Client: The target is a class B sortase from Gemmiger, possibly just one domain, and the binder is a 72-residue minibinder.

Target sequence: MAWITIPGTNIDAPVQQYGDNDYYLRRDEKGTEDYHGCLYADYACRMDSAVKVSRNLIFYGHTFTDEDYTGGFEDLHKYRVFEFGQENPYIYVSLADEKLTYQIFSVWVCDANADTDCIQADPDDAAFQQILDKAVAGCAFDYGVDVTTDDHILTLSTCTADPNSRLLVVAKLIDGGGVNVAS

Starting binder: RKRSLDEIIRLYRAAMSLAQDAYDNGDDDFGGFDPDDFDPESFDYSTAEALREASYAIENWMLDLMEDYANQ

Folding the sequences together gives this model.
Amino acid sequence: MAWITIPGTNIDAPVQQYGDNDYYLRRDEKGTEDYHGCLYADYACRMDSAVKVSRNLIFYGHTFTDEDYTGGFEDLHKYRVFEFGQENPYIYVSLADEKLTYQIFSVWVCDANADTDCIQADPDDAAFQQILDKAVAGCAFDYGVDVTTDDHILTLSTCTADPNSRLLVVAKLIDGGGVNVAS
Amino acid sequence: RKRSLDEIIRLYRAAMSLAQDAYDNGDDDFGGFDPDDFDPESFDYSTAEALREASYAIENWMLDLMEDYANQ
């Protein structure tokens, strides 16, 4: 279990993980049946310790449409405005042993079927370079953050109004986990 | 600014909810939708193809609201 905090948004919540990506779709963080589910990490992610965290740490959350619920990733859509990302460039992920700081370098909308290569937790160098290239090319904004295959990243994924698309907010690990260590 | 980002997100979610309701009911009735949020008059929801196009319209409309926010 991890914890994610994004200043400027309502996102301040635990992130669960199971042996698949279905268990928490309709279960809260206590494992109790709940339509809204909770935030969860891709089953393939390593997040037990900061020094061994996956190359691409991947968190999922819905954009819920019911007006009273704010527990998903609805507020990630604020990053579709460049100024918001300039004012709120940091995402904090607390693991059991250490707090990690990620700095946003891309906000882009991918194809949910054609871009599944972007949700690999521990890709090899060639696959990781392709993930980074897609994120940079797909983002209309320049945050001034350089990223290479030596880096670790965080990928946050949520729905858009188009069911064939996902909004991806992608950030580079800049503090914690022994920055620049190989995954 | 005319709208906050919180308000734009709320409007986006409301538009998505209305389009989903029209899809689930198999008709084009937006009878309960607030006219100051999304302008569905640009879209005809009378067919399944029109309902799929509504998702693209919602995206573009929300991006227009975000662009207006950015330019204020």
């Amino acid at each position: 279990m991890a914890w994610i905090t994004i200043p400027g948004t309502n996102i301040d919540a635990p992130v669960q993980q199971y042996g698949d990506n279905d268990y928490y779709l309709r279960r809260d963080e206590k494992g109790t049946e709940d339509y809204h589910g909770c935030l969860y990490a891709d089953y393939a992610c390593r997040m037990d310790s900061a020094v061994k965290v996956s190359r691409n740490l991947i968190f999922y959350g819905h954009t819920f449409t019911d007006e009273d619920y704010t527990g998903g990733f609805e507020d990630l859509h604020k990053y579709r405005v460049f100024e918001f990302g300039q004012e709120n460039p940091y995402i904090y992920v607390s693991l059991a042993d250490e707090k990690l700081t990620y700095q946003i370098f891309s906000v882009w909308v991918c194809d949910a079927n054609a871009d599944t290569d972007c949700i690999q937790a521990d890709p090899d160098d060639a696959a990781f370079q392709q993930i980074l290239d897609k994120a940079v090319a797909g983002c209309a904004f320049d945050y001034g953050v350089d990223v290479t295959t030596d880096d670790h990243i965080l990928t946050l994924s949520t729905c858009t109004a188009d069911p064939n698309s996902r909004l991806l907010v992608v950030a580079k690990l800049i503090d914690g986990g022994g920055v620049n260590v190989a995954s | 600014r005319k709208r906050s980002l919180d308000e734009i997100i709320r409007l986006y979610r409301a538009a998505m909810s209305l389009a989903q309701d029209a899809y689930d009911n198999g008709d084009d009735d937006f009878g309960g939708f607030d006219p100051d949020d999304f302008d569905p008059e640009s879209f005809d929801y009378s067919t399944a193809e029109a309902l799929r196009e509504a998702s693209y319209a919602i995206e573009n409309w929300m991006l227009d609201l975000m662009e207006d926010y950015a330019n204020q």

What is the site like?

Consultant: On the target, an acidic loop from Thr63 to Tyr69 leads into a largely helical stretch from Glu74 to Phe84, with another loop, Thr160 to Pro163, alongside. The binder meets them with two helices. All structures and outcomes here come from computation, not measurement.

Client: The first mutant changes the binder's Leu63 to Phe, in helix 2. What happens?

Consultant: It ranks about the same. Leucine only grazes target Arg80, and phenylalanine finds no lasting partner, so the ring seems tolerated but idle. The starting design remains the current lead.

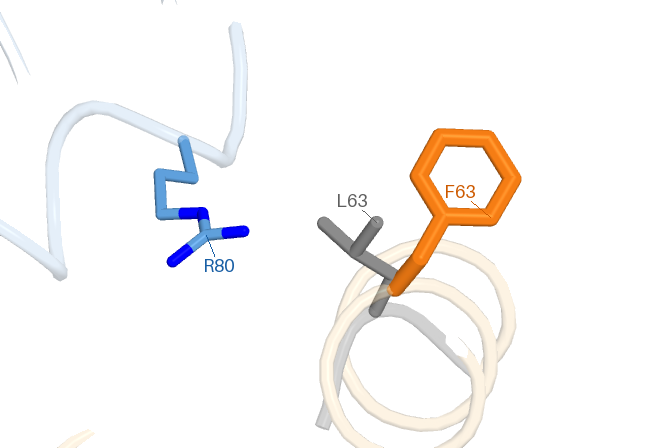
Leu63 to Phe near target Arg80, with the old side chain gray, the new one orange and target residues blue. Throughout, dashed lines are the polar contacts of just the one model drawn; only those that persist from model to model count as bonds in the text.

Client: And Tyr12 to Leu in helix 1, with Leu63 to Tyr?

Consultant: It ranks far worse and cannot be placed reliably on the target. Tyr12 normally rests against target His77 and Ala161 and hydrogen-bonds to the Ala161 backbone, which leucine's side chain cannot do. Since position 63 accepts a similar ring, losing Tyr12 is the likelier cause.

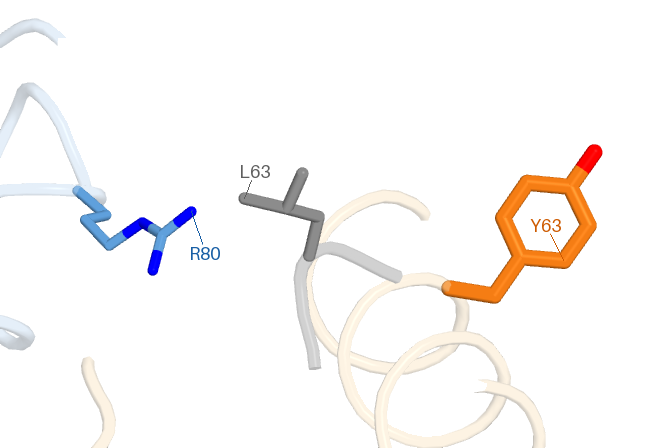
Leu63 to Tyr near target Arg80, overlaid on the earlier design's pose.

Client: What about Ser17 to Asn in helix 1, with Asp28 to Tyr in a loop?

Consultant: The modelled interface improves, making this the current lead. Serine just brushes target Thr65, whereas the longer asparagine lies against it and forms a hydrogen bond. Neither residue at 28 holds a target contact, so Asn17 is the plausible contributor, though the two are not separated.

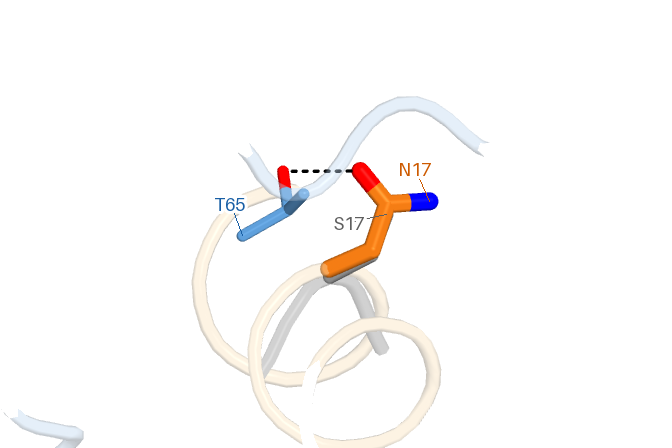
Ser17 to Asn beside target Thr65.

Client: Next, Arg52 to Gln and Ser55 to Arg, both in helix 2?

Consultant: The predicted effect is positive, and both are carried forward. Gln52 meets target Pro163, where arginine had no regular partner. Arg55 trades serine's hydrogen bond to the target's Ala161 backbone, and its contact with Asp162, for packing against Ala161 and Pro163. Covering the proline's nonpolar ring may outweigh a few contacts lost elsewhere.

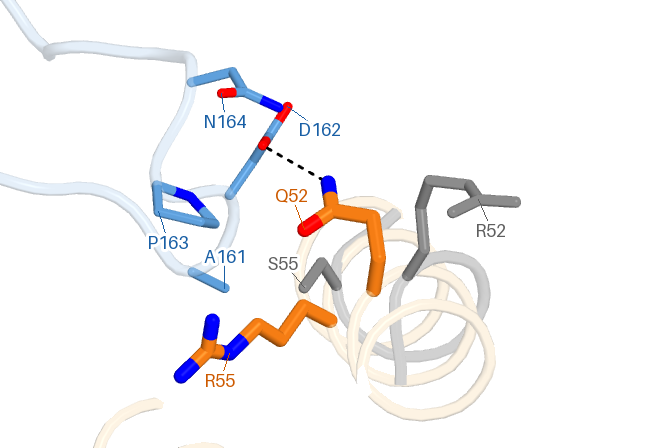
Ser55 to Arg and Arg52 to Gln by target Ala161 to Asn164.

Client: How about Arg1 to Thr at the terminus, with Leu5 to Tyr in helix 1?

Consultant: The modelled interaction gets much weaker. Threonine forfeits the salt bridge to target Glu83. Leu5 fits among target Lys78, Val81 and Phe84, but tyrosine meets Glu83 instead, perhaps because it is too bulky. The binder shifts, and its Tyr12 and Ile58 lose their packing against target Ala161.

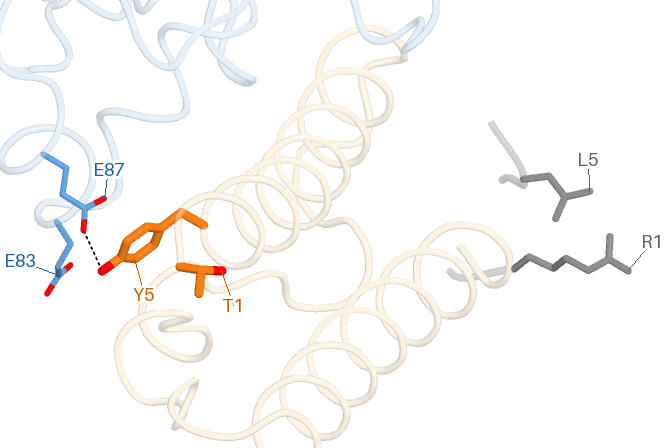
Leu5 to Tyr and Arg1 to Thr near target Glu83 and Glu87, with the old binder overlaid on the new pose.

Client: And Gln52 to Ile alone?

Consultant: That ranks worse, so Gln52 stays. The contact with target Pro163 disappears. Isoleucine is more hydrophobic, but shorter and branched, which suggests that suitable reach and shape matter more here than greasiness.

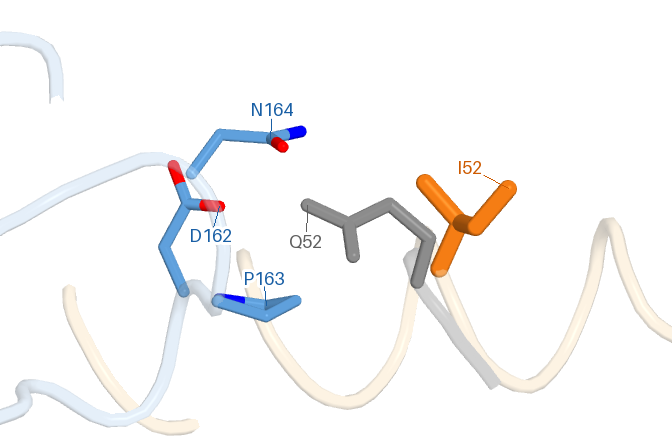
Gln52 to Ile near target Asp162, Pro163 and Asn164.

Client: What do Asp6 to Gln and Tyr12 to Ile do in helix 1?

Consultant: The predicted effect is strongly negative, with no dependable binding arrangement. Glutamine removes a like charge near target Asp75, but also the charge that pairs with Lys78. Isoleucine lacks Tyr12's ring and hydroxyl. Both aliphatic replacements at 12 fare badly, implicating the tyrosine, although each comes with a second substitution.

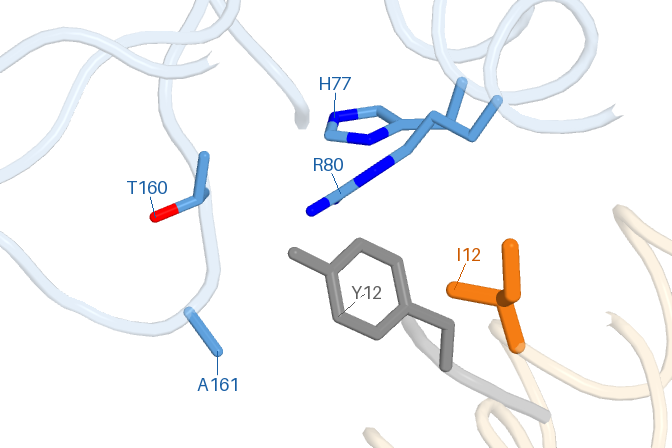
Tyr12 to Ile among target His77, Arg80, Thr160 and Ala161, overlaid on the earlier design's pose.

Client: In helix 2, what about Glu59 to Asp with Met66 to Ile?

Consultant: The modelled interface deteriorates sharply. Asp59 keeps the salt bridge to target Arg80 and the hydrogen bond to the Ala161 backbone, adding bonds to Thr160 and the Asp162 backbone. Ile66 keeps target Val81 and also meets Arg80. These contacts do not explain the decline.

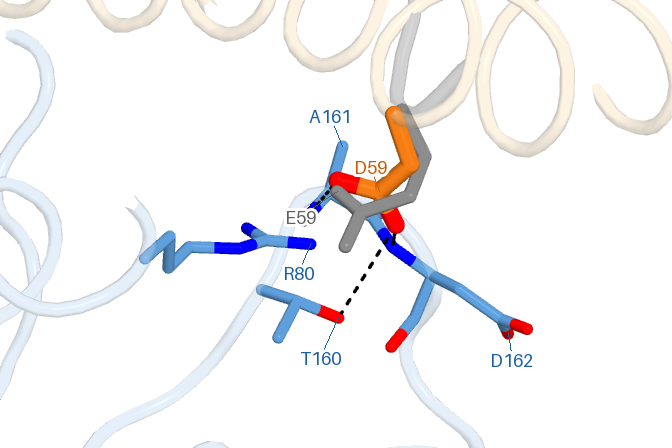
Glu59 to Asp among target Arg80, Thr160, Ala161 and Asp162.

Client: And Leu5 to Met with Met66 to Arg?

Consultant: This mutant ranks far worse, and its placement is uncertain. In the current lead, both positions make nonpolar contact with target Val81. Arginine would bring a positive charge near that valine and target Arg80, while methionine changes the fit at position 5. Either could be responsible.

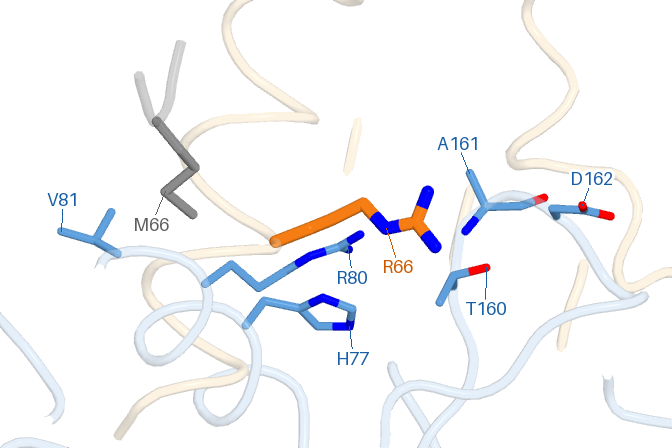
Met66 to Arg near target His77, Arg80 and Val81, overlaid on the earlier design's pose.

Client: What does Glu59 to Asp do by itself?

Consultant: The modelled interaction becomes much weaker, so this substitution alone is enough. Asp59 hydrogen-bonds to the target backbone at Ala161 and Asp162 but loses Arg80. That salt bridge survives in the similarly poor double mutant, so its loss cannot be the whole explanation. Glutamate's extra carbon may let it span both partners with less strain.

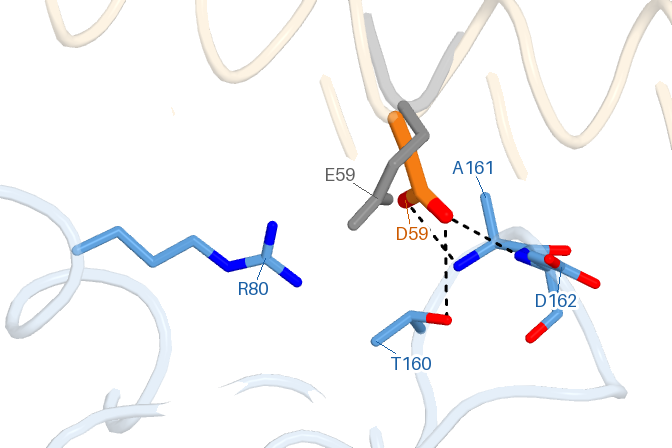
Glu59 to Asp beside target Arg80 and Thr160 to Asp162.

Client: What about Ala48 to Glu, in helix 2?

Consultant: It ranks better and becomes the current lead. Neither side chain engages the target, so the effect appears indirect, and its cause is unclear. Helix 1 contacts rearrange: Arg10 gains target Glu67, Tyr12 gains Phe64, and Arg13 swaps a backbone hydrogen bond from Phe64 to Thr63. Binder Met16 and Asn17 each give up a contact with target Thr65.

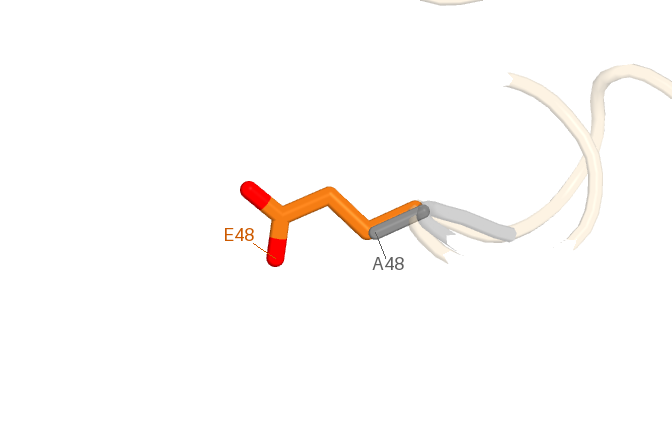
Ala48 to Glu, with no target residue close enough to draw.

Client: And Asn17 to Ser with Arg55 to Ser, restoring two starting residues?

Consultant: The predicted effect is negative. Asn17 now hydrogen-bonds to target Glu67 and the Thr65 backbone, whereas serine only skims Thr65. Ser55 regains the bond to the target's Ala161 backbone but leaves Pro163. The longer pair seems to suit these loops better, though their shares are unknown.

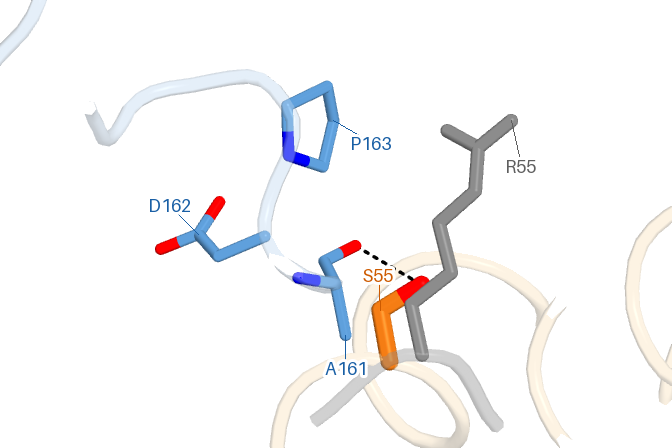
Arg55 to Ser near target Ala161, Asp162 and Pro163.

Client: How does Ala14 to Phe fare, in helix 1?

Consultant: The modelled interface deteriorates. Alanine sits snugly against target Glu67, while the ring makes only glancing contact. Binder Arg10 also loses its packing against Glu67, and Tyr12 against Phe64, despite some gains around Thr65. A small side chain probably lets this loop settle closer.

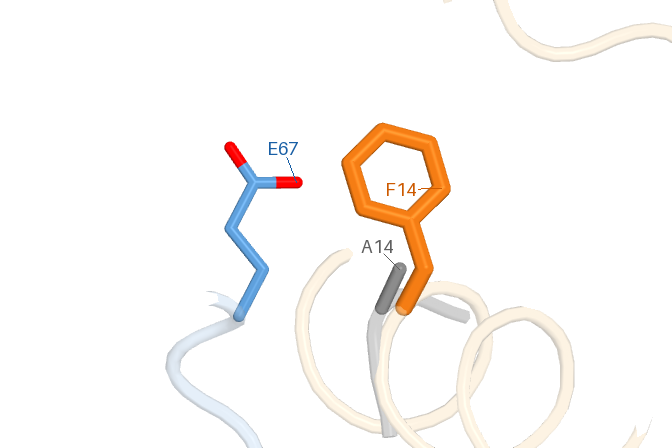
Ala14 to Phe beside target Glu67.

Client: And Ile9 to Met with Arg13 to Lys, in the same helix?

Consultant: It ranks far worse. Arg13 hydrogen-bonds to target Thr65 and the backbone of Thr63, Asp66, Glu67 and Tyr69, and forms a salt bridge with Glu74. Lysine merely leans on Thr65 and Glu74, suggesting that its single amine cannot replace arginine's branched array of donors. Met9 may contribute too, keeping target His77 and Lys78 but losing Glu74 and Asp75.

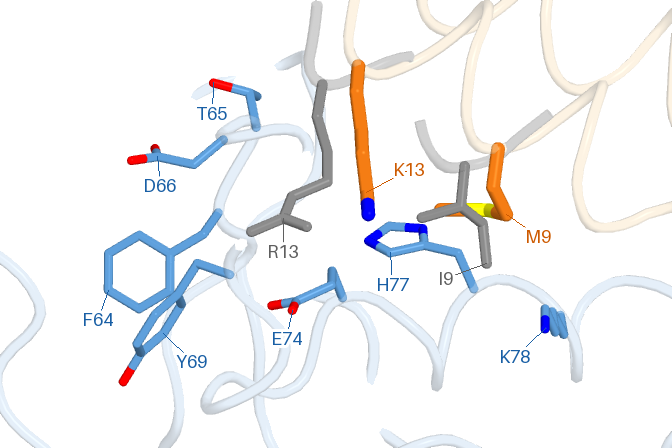
Arg13 to Lys and Ile9 to Met near target Phe64 to Asp66, Tyr69, Glu74, His77 and Lys78.

Client: What about Arg13 to His, with the binder's Tyr69 to Val in helix 2?

Consultant: The predicted effect is severely negative, and no convincing placement emerges. Histidine is shorter and mostly neutral, so it is unlikely to sustain Arg13's network. Valine also removes the ring that contacts target Val81.

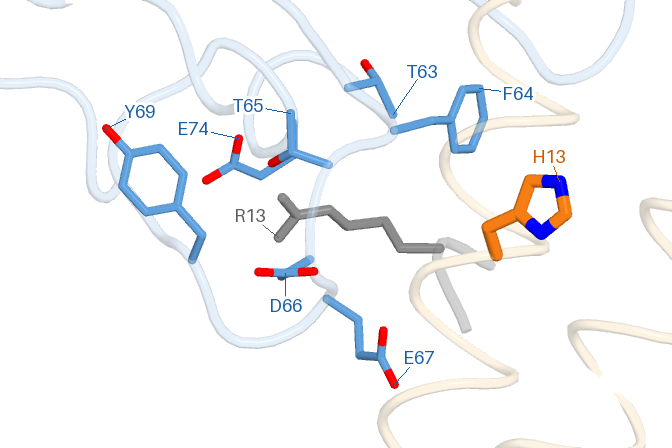
Arg13 to His by target Thr63 to Glu67, Tyr69 and Glu74, overlaid on the earlier design's pose.

Client: And Arg13 to His with Ala14 to Asn?

Consultant: The modelled interaction gets far weaker. His13 touches target Thr65 and Glu74 without the hydrogen bonds or salt bridge, and Asn14 loses Glu67. Every mutant lacking Arg13 falls sharply, which points to that arginine, although none changes it alone.

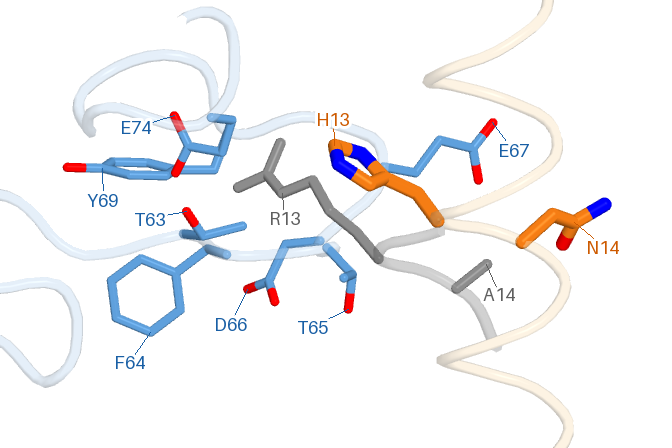
Arg13 to His and Ala14 to Asn by target Thr63 to Glu67, Tyr69 and Glu74.

Client: Which design comes out best overall?

Consultant: The one combining Ser17 to Asn, Asp28 to Tyr, Ala48 to Glu, Arg52 to Gln and Ser55 to Arg. It ranks far better than the start, with a confidently predicted interface.

Final binder: RKRSLDEIIRLYRAAMNLAQDAYDNGDYDFGGFDPDDFDPESFDYSTEEALQEARYAIENWMLDLMEDYANQ

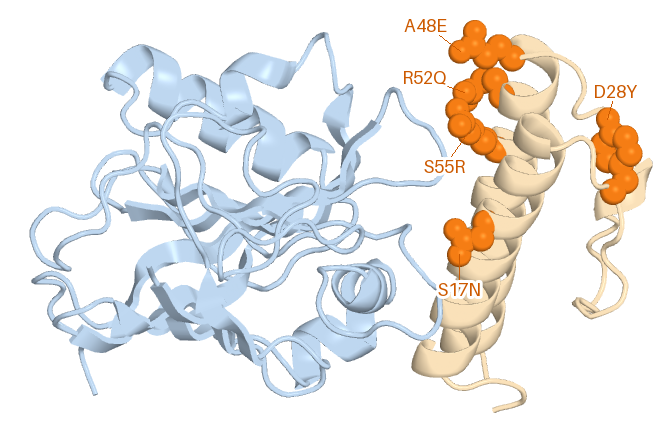
The final complex, with the target pale blue, the binder pale orange and side chains that differ from the start as orange spheres.

Client: So what does this target want from a binder?

Consultant: For the target's acidic loop, the predictions favor Arg13 donating hydrogen bonds to the backbone and pairing with Glu74, supported by a small Ala14 and a polar Asn17. For the target's Ala161 loop, they favor Tyr12's ring and hydroxyl, a full-length Glu59 that also reaches Arg80, and long side chains at binder positions 52 and 55 against Pro163.

Along the target's helical stretch, they favor keeping the nonpolar Leu5, Ile9, Met66 and Tyr69, plus the Arg1 and Asp6 salt bridges, though that evidence comes from paired substitutions. Binder position 63 tolerates phenylalanine, and Glu48 helps without a direct contact.

The clearest substitutions to avoid are aspartate at 59, phenylalanine at 14 and isoleucine at 52. Replacing Tyr12 or Arg13 also looks costly, and even keeping the charge is no guarantee when reach and shape change.